An arginine on one of the target's helices offers a binder two kinds of chemistry: a charged tip for carboxylates and a hydrocarbon stem for nonpolar side chains. Around it lie methionines, a leucine and a nearby loop. The target is an SCP2 domain-containing protein from the Asgard group, possibly a single domain of it, and the binder is a 68-residue miniprotein that meets it with two helices. Every structure and binding effect described here is a computed prediction and may be mistaken.

Target sequence: MAKFATQEWADQYVKAINDNKNYKEAAGPSGFPPNGWEGDFIFEIEPSGPVSDKITMWIGLYHGDCTGAKILDEGEKWKLLKPGEEKSGDIDYEVEFVYSAKYDSWVKILKKELDPIRALLSGQAKLQGDMAKVMRATKAAQELVNSTTMFETEFW

Starting binder sequence: MKTSKQLDRELDAVIRATLLVAHILKNNPDISPEEREELEEQLDRLMAEQMDLIERIAEAMKRERAAQ

Predicted starting complex, target first:
């Protein structure tokens, strides 16, 4: 059991994603044209309910694999890449997307009460980055949420 | 059978329609509760159509790889 949005939780999530054959199919070369999903995220868990300060999580996603996940502290730098911009390596975490929602909405997503793509369409979540690309990833997004059911989450 | 590229073009059109419906729902507070329900149902149908196309694209890609 790990508390949501802690580093312990993030480490279990990485293992769960990489063990999820359905995610690998949906986000790999066989399920996401042309070669699989390529795009790292910053997840922002905005204050609501028991969470008083924003929590920032980086997650690396590449061709059906999760390359890592990290809860970022104040000293860690990240950057949202512009369309077509290549990673320079000068910033610790360079991402293609930022997905933001209040803690209470994140709880609904993890409990499968709110689809993460539907959350964007309703405004319960916000996306920075290529929305059309994310919309094409509905199956993969559902499997990222299904991966959180492969281990036990403690909510705040 | 449609190619993965033909299906991809259909998916683009469905995604554009989905984003338009979502925009209307977010930016028109004066729509009636009945009209809102109709748009929400249309959004659900569009998302189901997106999922169907995504699965069919994956199937088409498998056929195309097997044919080379």
């Amino acid at each position: 059991m790990a508390k949501f949005a802690t580093q312990e939780w993030a480490d279990q999530y990485v293992k769960a994603i990489n063990d999820n054959k359905n995610y690998k199919e949906a986000a790999g070369p066989s399920g996401f044209p042309p070669n699989g999903w390529e795009g790292d995220f910053i997840f922002e868990i905005e204050p609501s309910g028991p969470v008083s300060d924003k929590i920032t999580m980086w997650i690396g996603l590449y061709h059906g694999d999760c390359t890592g996940a990290k809860i970022l502290d104040e000293g860690e730098k990240w950057k949202l890449l512009k369309p077509g911009e290549e990673k320079s390596g000068d910033i610790d975490y360079e991402v293609e997307f930022v997905y933001s929602a209040k803690y209470d909405s994140w709880v609904k997503i993890l409990k499968k009460e709110l689809d993460p793509i539907r959350a964007l369409l309703s405004g319960q979540a916000k996306l920075q980055g290529d929305m059309a690309k994310v919309m094409r990833a509905t199956k993969a997004a559902q499997e990222l949420v299904n991966s959180t059911t492969m281990f036990e989450t403690e909510f705040w | 059978m449609k190619t993965s590229k033909q299906l991809d073009r259909e998916l683009d059109a469905v995604i554009r329609a989905t984003l338009l419906v979502a925009h209307i729902l977010k930016n028109n507070p004066d729509i009636s509760p009945e009209e809102r329900e109709e748009l929400e149902e249309q959004l659900d149908r569009l998302m189901a159509e997106q999922m169907d196309l995504i699965e069919r694209i994956a199937e088409a890609m498998k056929r195309e790889r097997a044919a080379q």

That arginine is the target's Arg136. All substitutions are in the binder, and all residues numbered above 100 belong to the target. Each design is made from, and compared with, the best one so far, called the reference, which at first is the starting binder.

The first design, p.Ile15Tyr, scores far below the reference. Ile15, on the binder's first helix, rests against Met135 and Arg136, whereas the tyrosine variant cannot be placed on the target with confidence. A long phenolic ring is probably a poor fit where a compact, branched hydrocarbon sits.

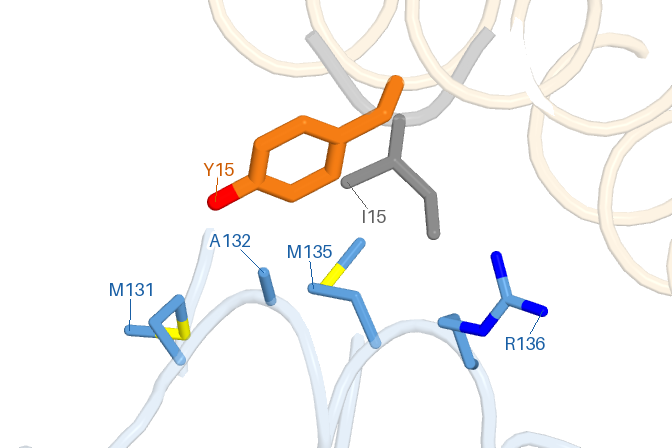
The p.Ile15Tyr site near target Met131, Ala132, Met135 and Arg136, with the old side chain gray, the new one orange and target residues blue. Throughout, dashed lines are the polar contacts of just the one model drawn; the text follows the consensus of the predictions, so the two can differ.

With p.Leu19Met, the prediction is essentially unchanged, and leucine is retained. One turn along from Ile15, Leu19 touches both Met131 and Met135, while methionine keeps only Met131. A flexible nonpolar chain seems an adequate stand-in on this greasy surface.

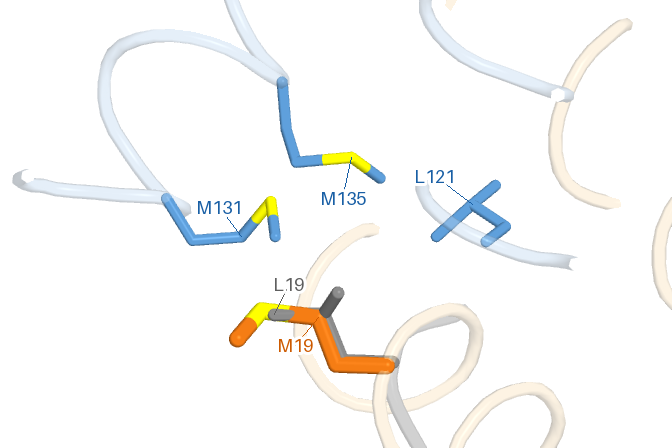
The p.Leu19Met substitution beside target Leu121, Met131 and Met135.

The p.Asp8Pro design also scores level with the reference and is not kept. Asp8, early in the first helix, forms a salt bridge with Arg136; proline gives this up and only grazes the target's loop residue Phe32. The bridge appears dispensable, perhaps because the binder's Asp12 also pairs with that arginine.

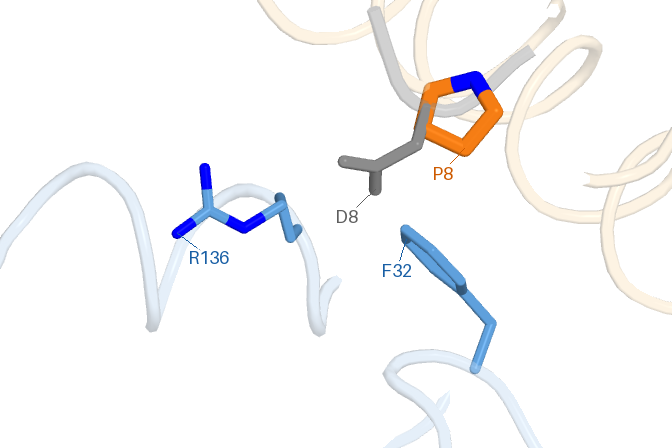
The p.Asp8Pro substitution with target Phe32 and Arg136.

Next, p.Leu19Pro underperforms in silico. Proline keeps the contact with Met135 but loses Met131, and the binder's Met51 picks up Gln142. Since methionine is tolerated here, the likely trouble is proline's short reach and its missing amide hydrogen, which breaks the hydrogen bonding in the middle of a helix.

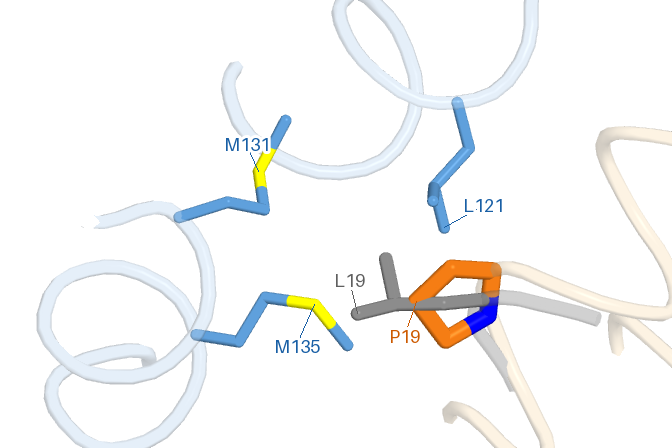
The p.Leu19Pro substitution facing target Leu121, Met131 and Met135.

Combining p.Leu43Pro and p.Asp44Tyr, on the second helix, brings a large predicted loss. Leu43 lies against Arg118 and Leu121, but proline merely brushes Leu121. Tyrosine still touches Arg118, without the salt bridge that Asp44 makes. The binder's Ala22 and Met47 also lose Leu121, although its Gln50 gains hydrogen bonds to Thr138 and the Met135 backbone. A distorted helix, a lost charge pair or both could be responsible.

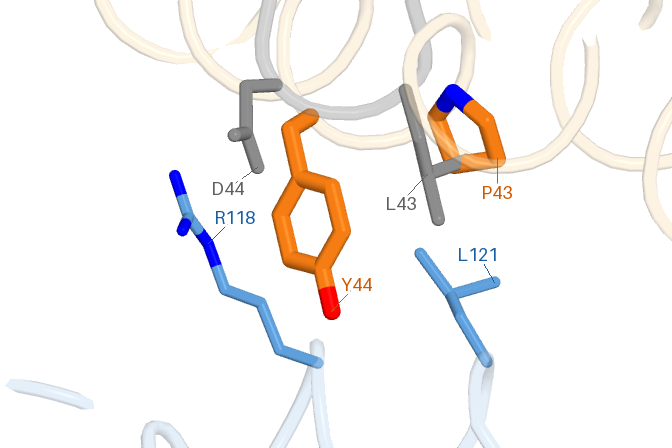
The p.Leu43Pro and p.Asp44Tyr substitutions with target Arg118 and Leu121.

The p.Ile15Lys design falls far below the reference. As with tyrosine, no reliable binding arrangement emerges to replace isoleucine's fit against Met135 and Arg136. Lysine would bring a positive charge close to the arginine, but the two variants together suggest a broader need for a compact, nonpolar side chain.

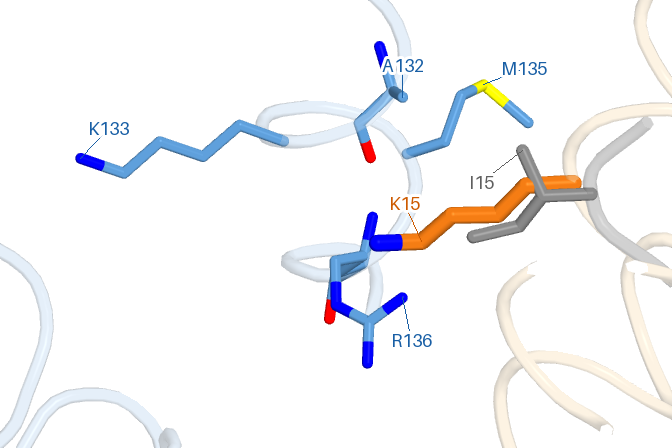
The p.Ile15Lys variant laid onto the earlier design's pose, with target Ala132, Lys133, Met135 and Arg136.

For p.Leu11Phe, the result is a predicted loss. Both leucine and phenylalanine lean on Arg136 from the first helix. Elsewhere, the binder's Met51 gains Gln142, and its Lys62 loses a salt bridge to the target's Glu25. The bulkier ring may shift how the binder sits, though the local contact does not explain the loss.

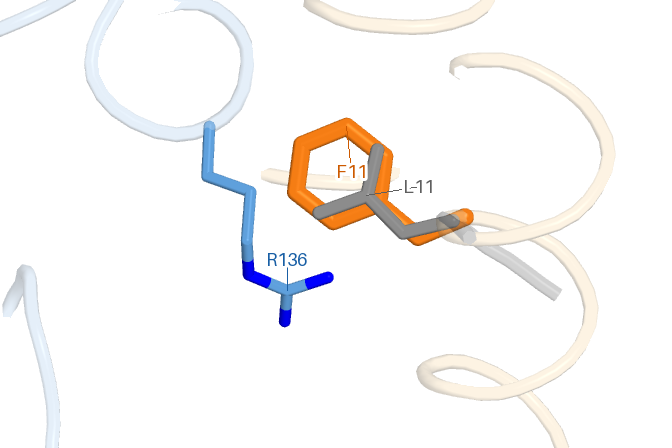
The p.Leu11Phe substitution next to target Arg136.

The p.Ala58His design neither outperforms nor underperforms the reference, and is set aside. Late in the second helix, Ala58 scarcely reaches the target's Ser30 and Gly31. Histidine extends to Gly31 and Phe32 in that loop, but the binder's Leu11 loses Arg136 and its Met51 loses Lys139. The gains and losses may cancel.

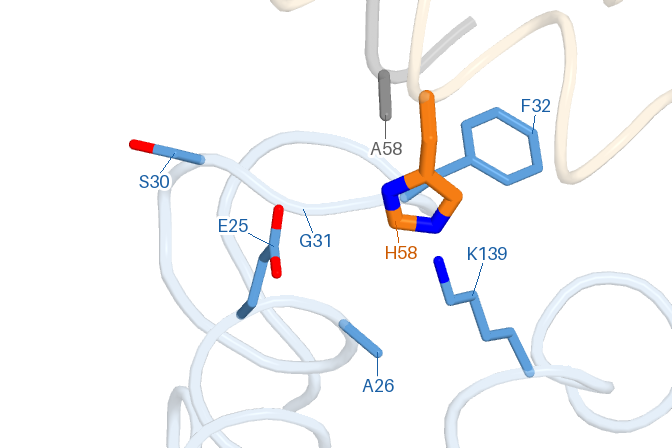
The p.Ala58His substitution among target Glu25, Ala26, Ser30, Gly31, Phe32 and Lys139.

At the same position, p.Ala58Phe outperforms the reference in silico. Where alanine hardly meets the target, phenylalanine settles against its Ala26, Gly31, Phe32 and Lys139. The binder's Asp8 and Leu11 now touch Phe32 too, and Met51 reaches Gln142, while Leu11 leaves Arg136 and Met61 leaves the target's Pro33. A six-membered aromatic ring, larger and less polar than histidine's, plausibly fills the space between loop and helix better. This design becomes the reference.

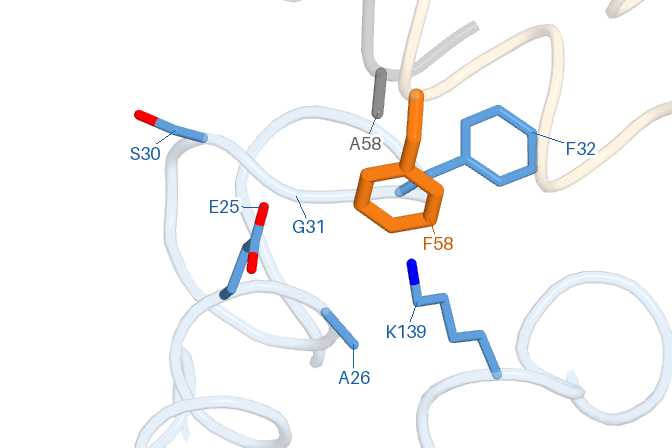
The p.Ala58Phe substitution among target Glu25, Ala26, Ser30, Gly31, Phe32 and Lys139.

Adding p.Leu20Lys makes no appreciable difference to the prediction, and it is not carried forward. Neither side chain at this first-helix position holds a lasting contact with the target, which probably explains why a charge is tolerated. Elsewhere, the binder's Leu43 regains Arg118.

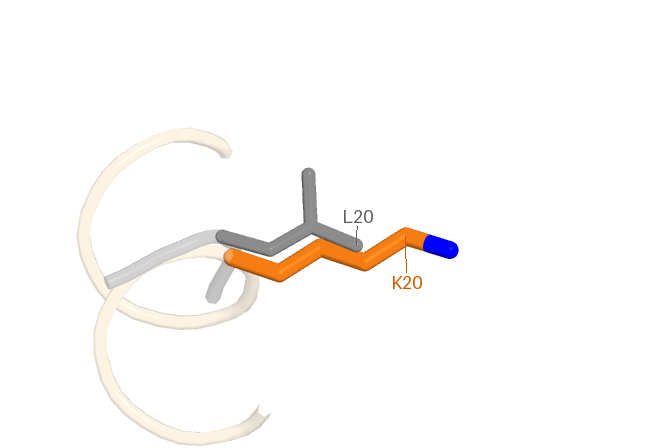
The p.Leu20Lys substitution, with no target residue close enough to be drawn.

The p.Leu11Gln design scores below the reference. Leu11 now lies against the target's Phe32; glutamine instead rests on Arg136 and hydrogen-bonds to it. The binder's Asp8 and Ile57 also lose Phe32, and its Phe58 loses the target's Ala26. New contacts elsewhere, including a hydrogen bond from the binder's Gln50 to the Met135 backbone, do not compensate. With phenylalanine also disfavored, position 11 seems to suit a medium-sized aliphatic residue.

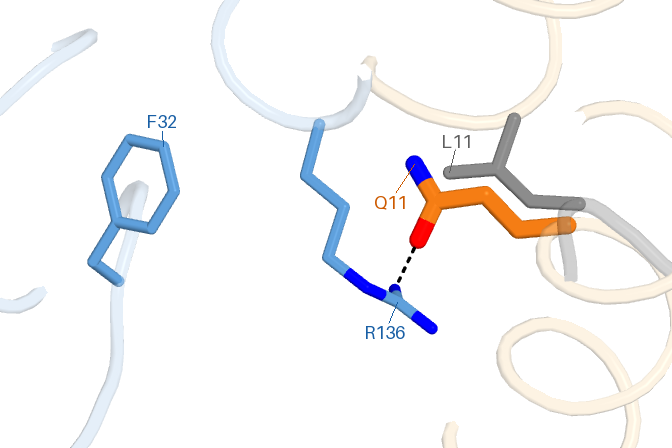
The p.Leu11Gln substitution with target Phe32 and Arg136.

A predicted loss follows from p.Ile57Val. Ile57, on the second helix, touches the target's Phe32, but valine, one carbon shorter, makes no persistent contact. The binder's Asp8 and Leu11 lose Phe32 as well, and Met47 loses Ile117, while Leu11 and Ile54 move onto Arg136 and Gln50 bonds to the Met135 backbone. That extra carbon may help hold together the whole cluster around the target's ring.

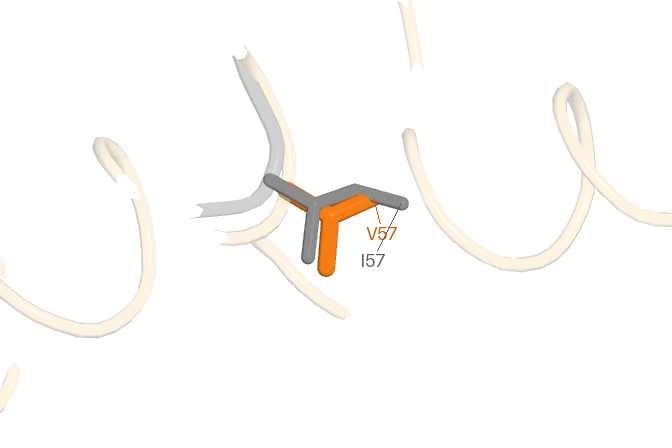
The p.Ile57Val site with the old binder laid onto the new pose and no target residue close enough to be drawn.

Together, p.Leu43Ile and p.Glu55Trp underperform in silico. Position 43 trades Leu121 for Arg118, and position 55, also on the second helix, stays clear of the target with either side chain. The binder's Asp8 and Leu11 lose the target's Phe32 and Ile15 loses Ala132, while Met61 gains the target's Ser30 and Pro33. The binder appears to shift, but neither substitution can be singled out as the cause.

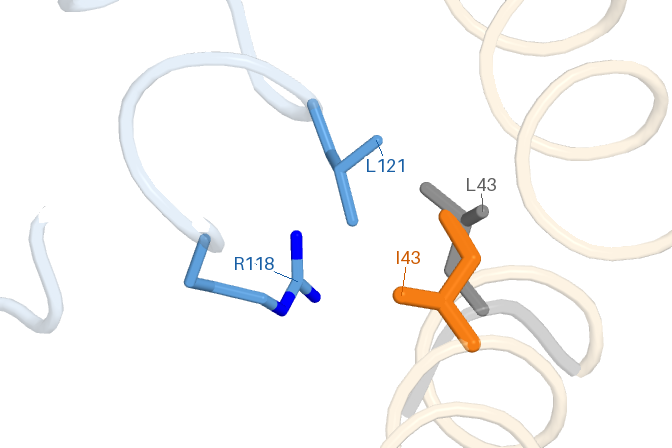
The p.Leu43Ile substitution with target Arg118 and Leu121.

With p.Gln50His comes a predicted gain. In the reference, Gln50, midway along the second helix, only skims Met135. Histidine rests against that methionine and hydrogen-bonds both to its backbone and to Thr138. The binder's Ile54 also gains the target's Phe32, though Met47 loses Ile117 and Met51 loses Gln142. Glutamine makes similar bonds in some lower-scoring designs, so the advantage may lie in a rigid ring that combines them with close packing. This design is the new reference.

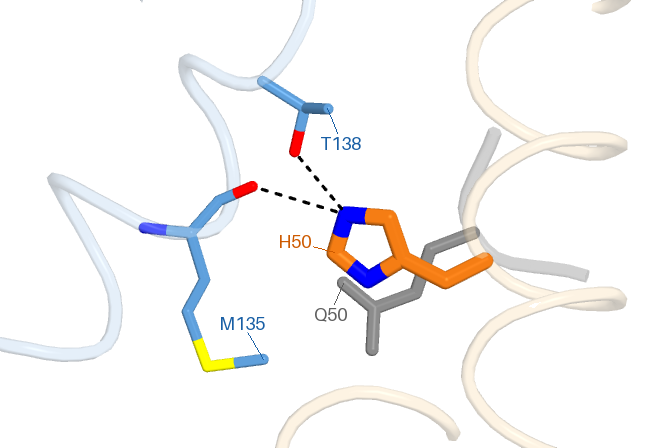
The p.Gln50His substitution with target Met135 and Thr138.

The pair p.Asp8Ser and p.Lys26Leu scores above the reference. Serine keeps the contact with the target's Phe32 but drops the salt bridge to Arg136. Late in the first helix, Lys26 lies against Leu121 and hydrogen-bonds to the Leu120 backbone, whereas leucine only lightly touches the stretch from Leu120 to Gly123. These thinner contacts do not explain the gain, and neither substitution is tested alone. Both are carried into the reference.

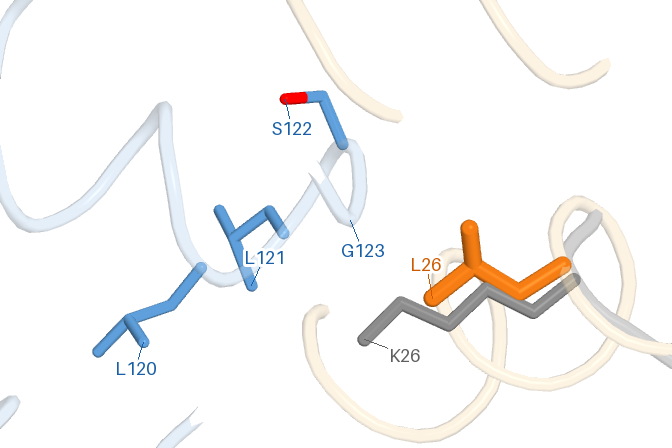
The p.Lys26Leu substitution along target Leu120, Leu121, Ser122 and Gly123.

The p.Phe58Tyr design scores on a par with the reference, so phenylalanine stays. Tyrosine keeps the target's Gly31, Phe32 and Lys139, loses its Ala26 and adds a hydrogen bond to the Phe32 backbone, while the binder's Arg65 comes against the target's Ser30. The shared aromatic ring seems to do the work, with no net benefit from the hydroxyl.

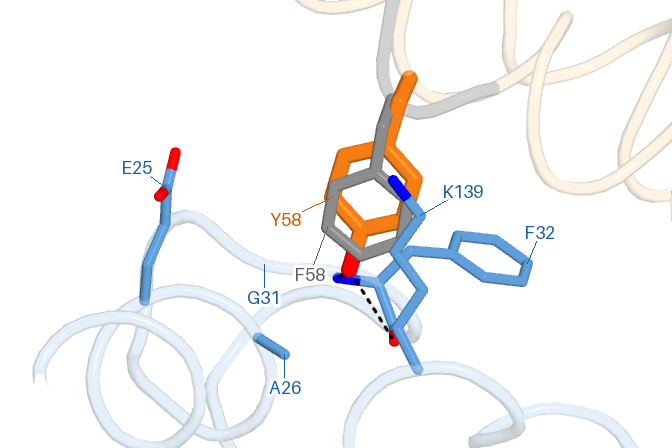
The p.Phe58Tyr substitution among target Glu25, Ala26, Gly31, Phe32 and Lys139.

The best design overall therefore carries p.Asp8Ser, p.Lys26Leu, p.Gln50His and p.Ala58Phe. It scores far above the starting binder, and its interface is predicted with confidence.

Final binder sequence: MKTSKQLSRELDAVIRATLLVAHILLNNPDISPEEREELEEQLDRLMAEHMDLIERIFEAMKRERAAQ

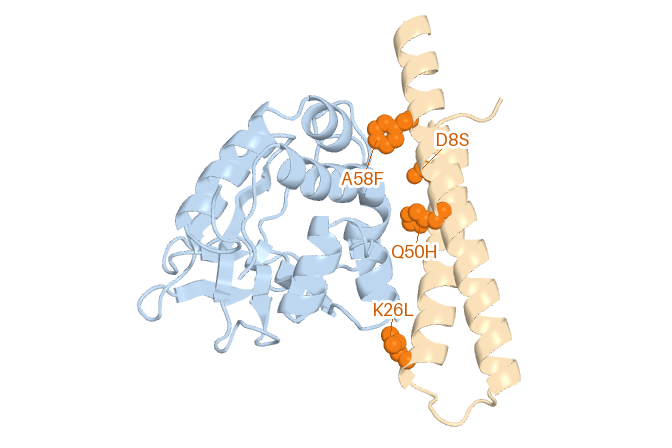
The whole final complex, with the target pale blue, the binder pale orange and the side chains that differ from the start as orange spheres.

Against this target, the predictions favor a nonpolar enclosure for its loop residue Phe32, built from the binder's Leu11, Ile54, Ile57 and Met61 and a phenylalanine or tyrosine at position 58. Along the target's methionines, they favor isoleucine at binder position 15, leucine or methionine at 19, and a histidine at 50 that bonds to Thr138 and the Met135 backbone. The best model also covers Leu121 with the binder's Thr18, Ala22, Leu43 and Met47, and pairs its Asp12 and Asp44 with Arg136 and Arg118, although none of these is tested on its own. Binder position 8 needs no charge, and position 20 accepts one. The predictions argue against tyrosine or lysine at 15, phenylalanine or glutamine at 11, a shorter side chain at 57, and proline within the helical stretches at the heart of the interface.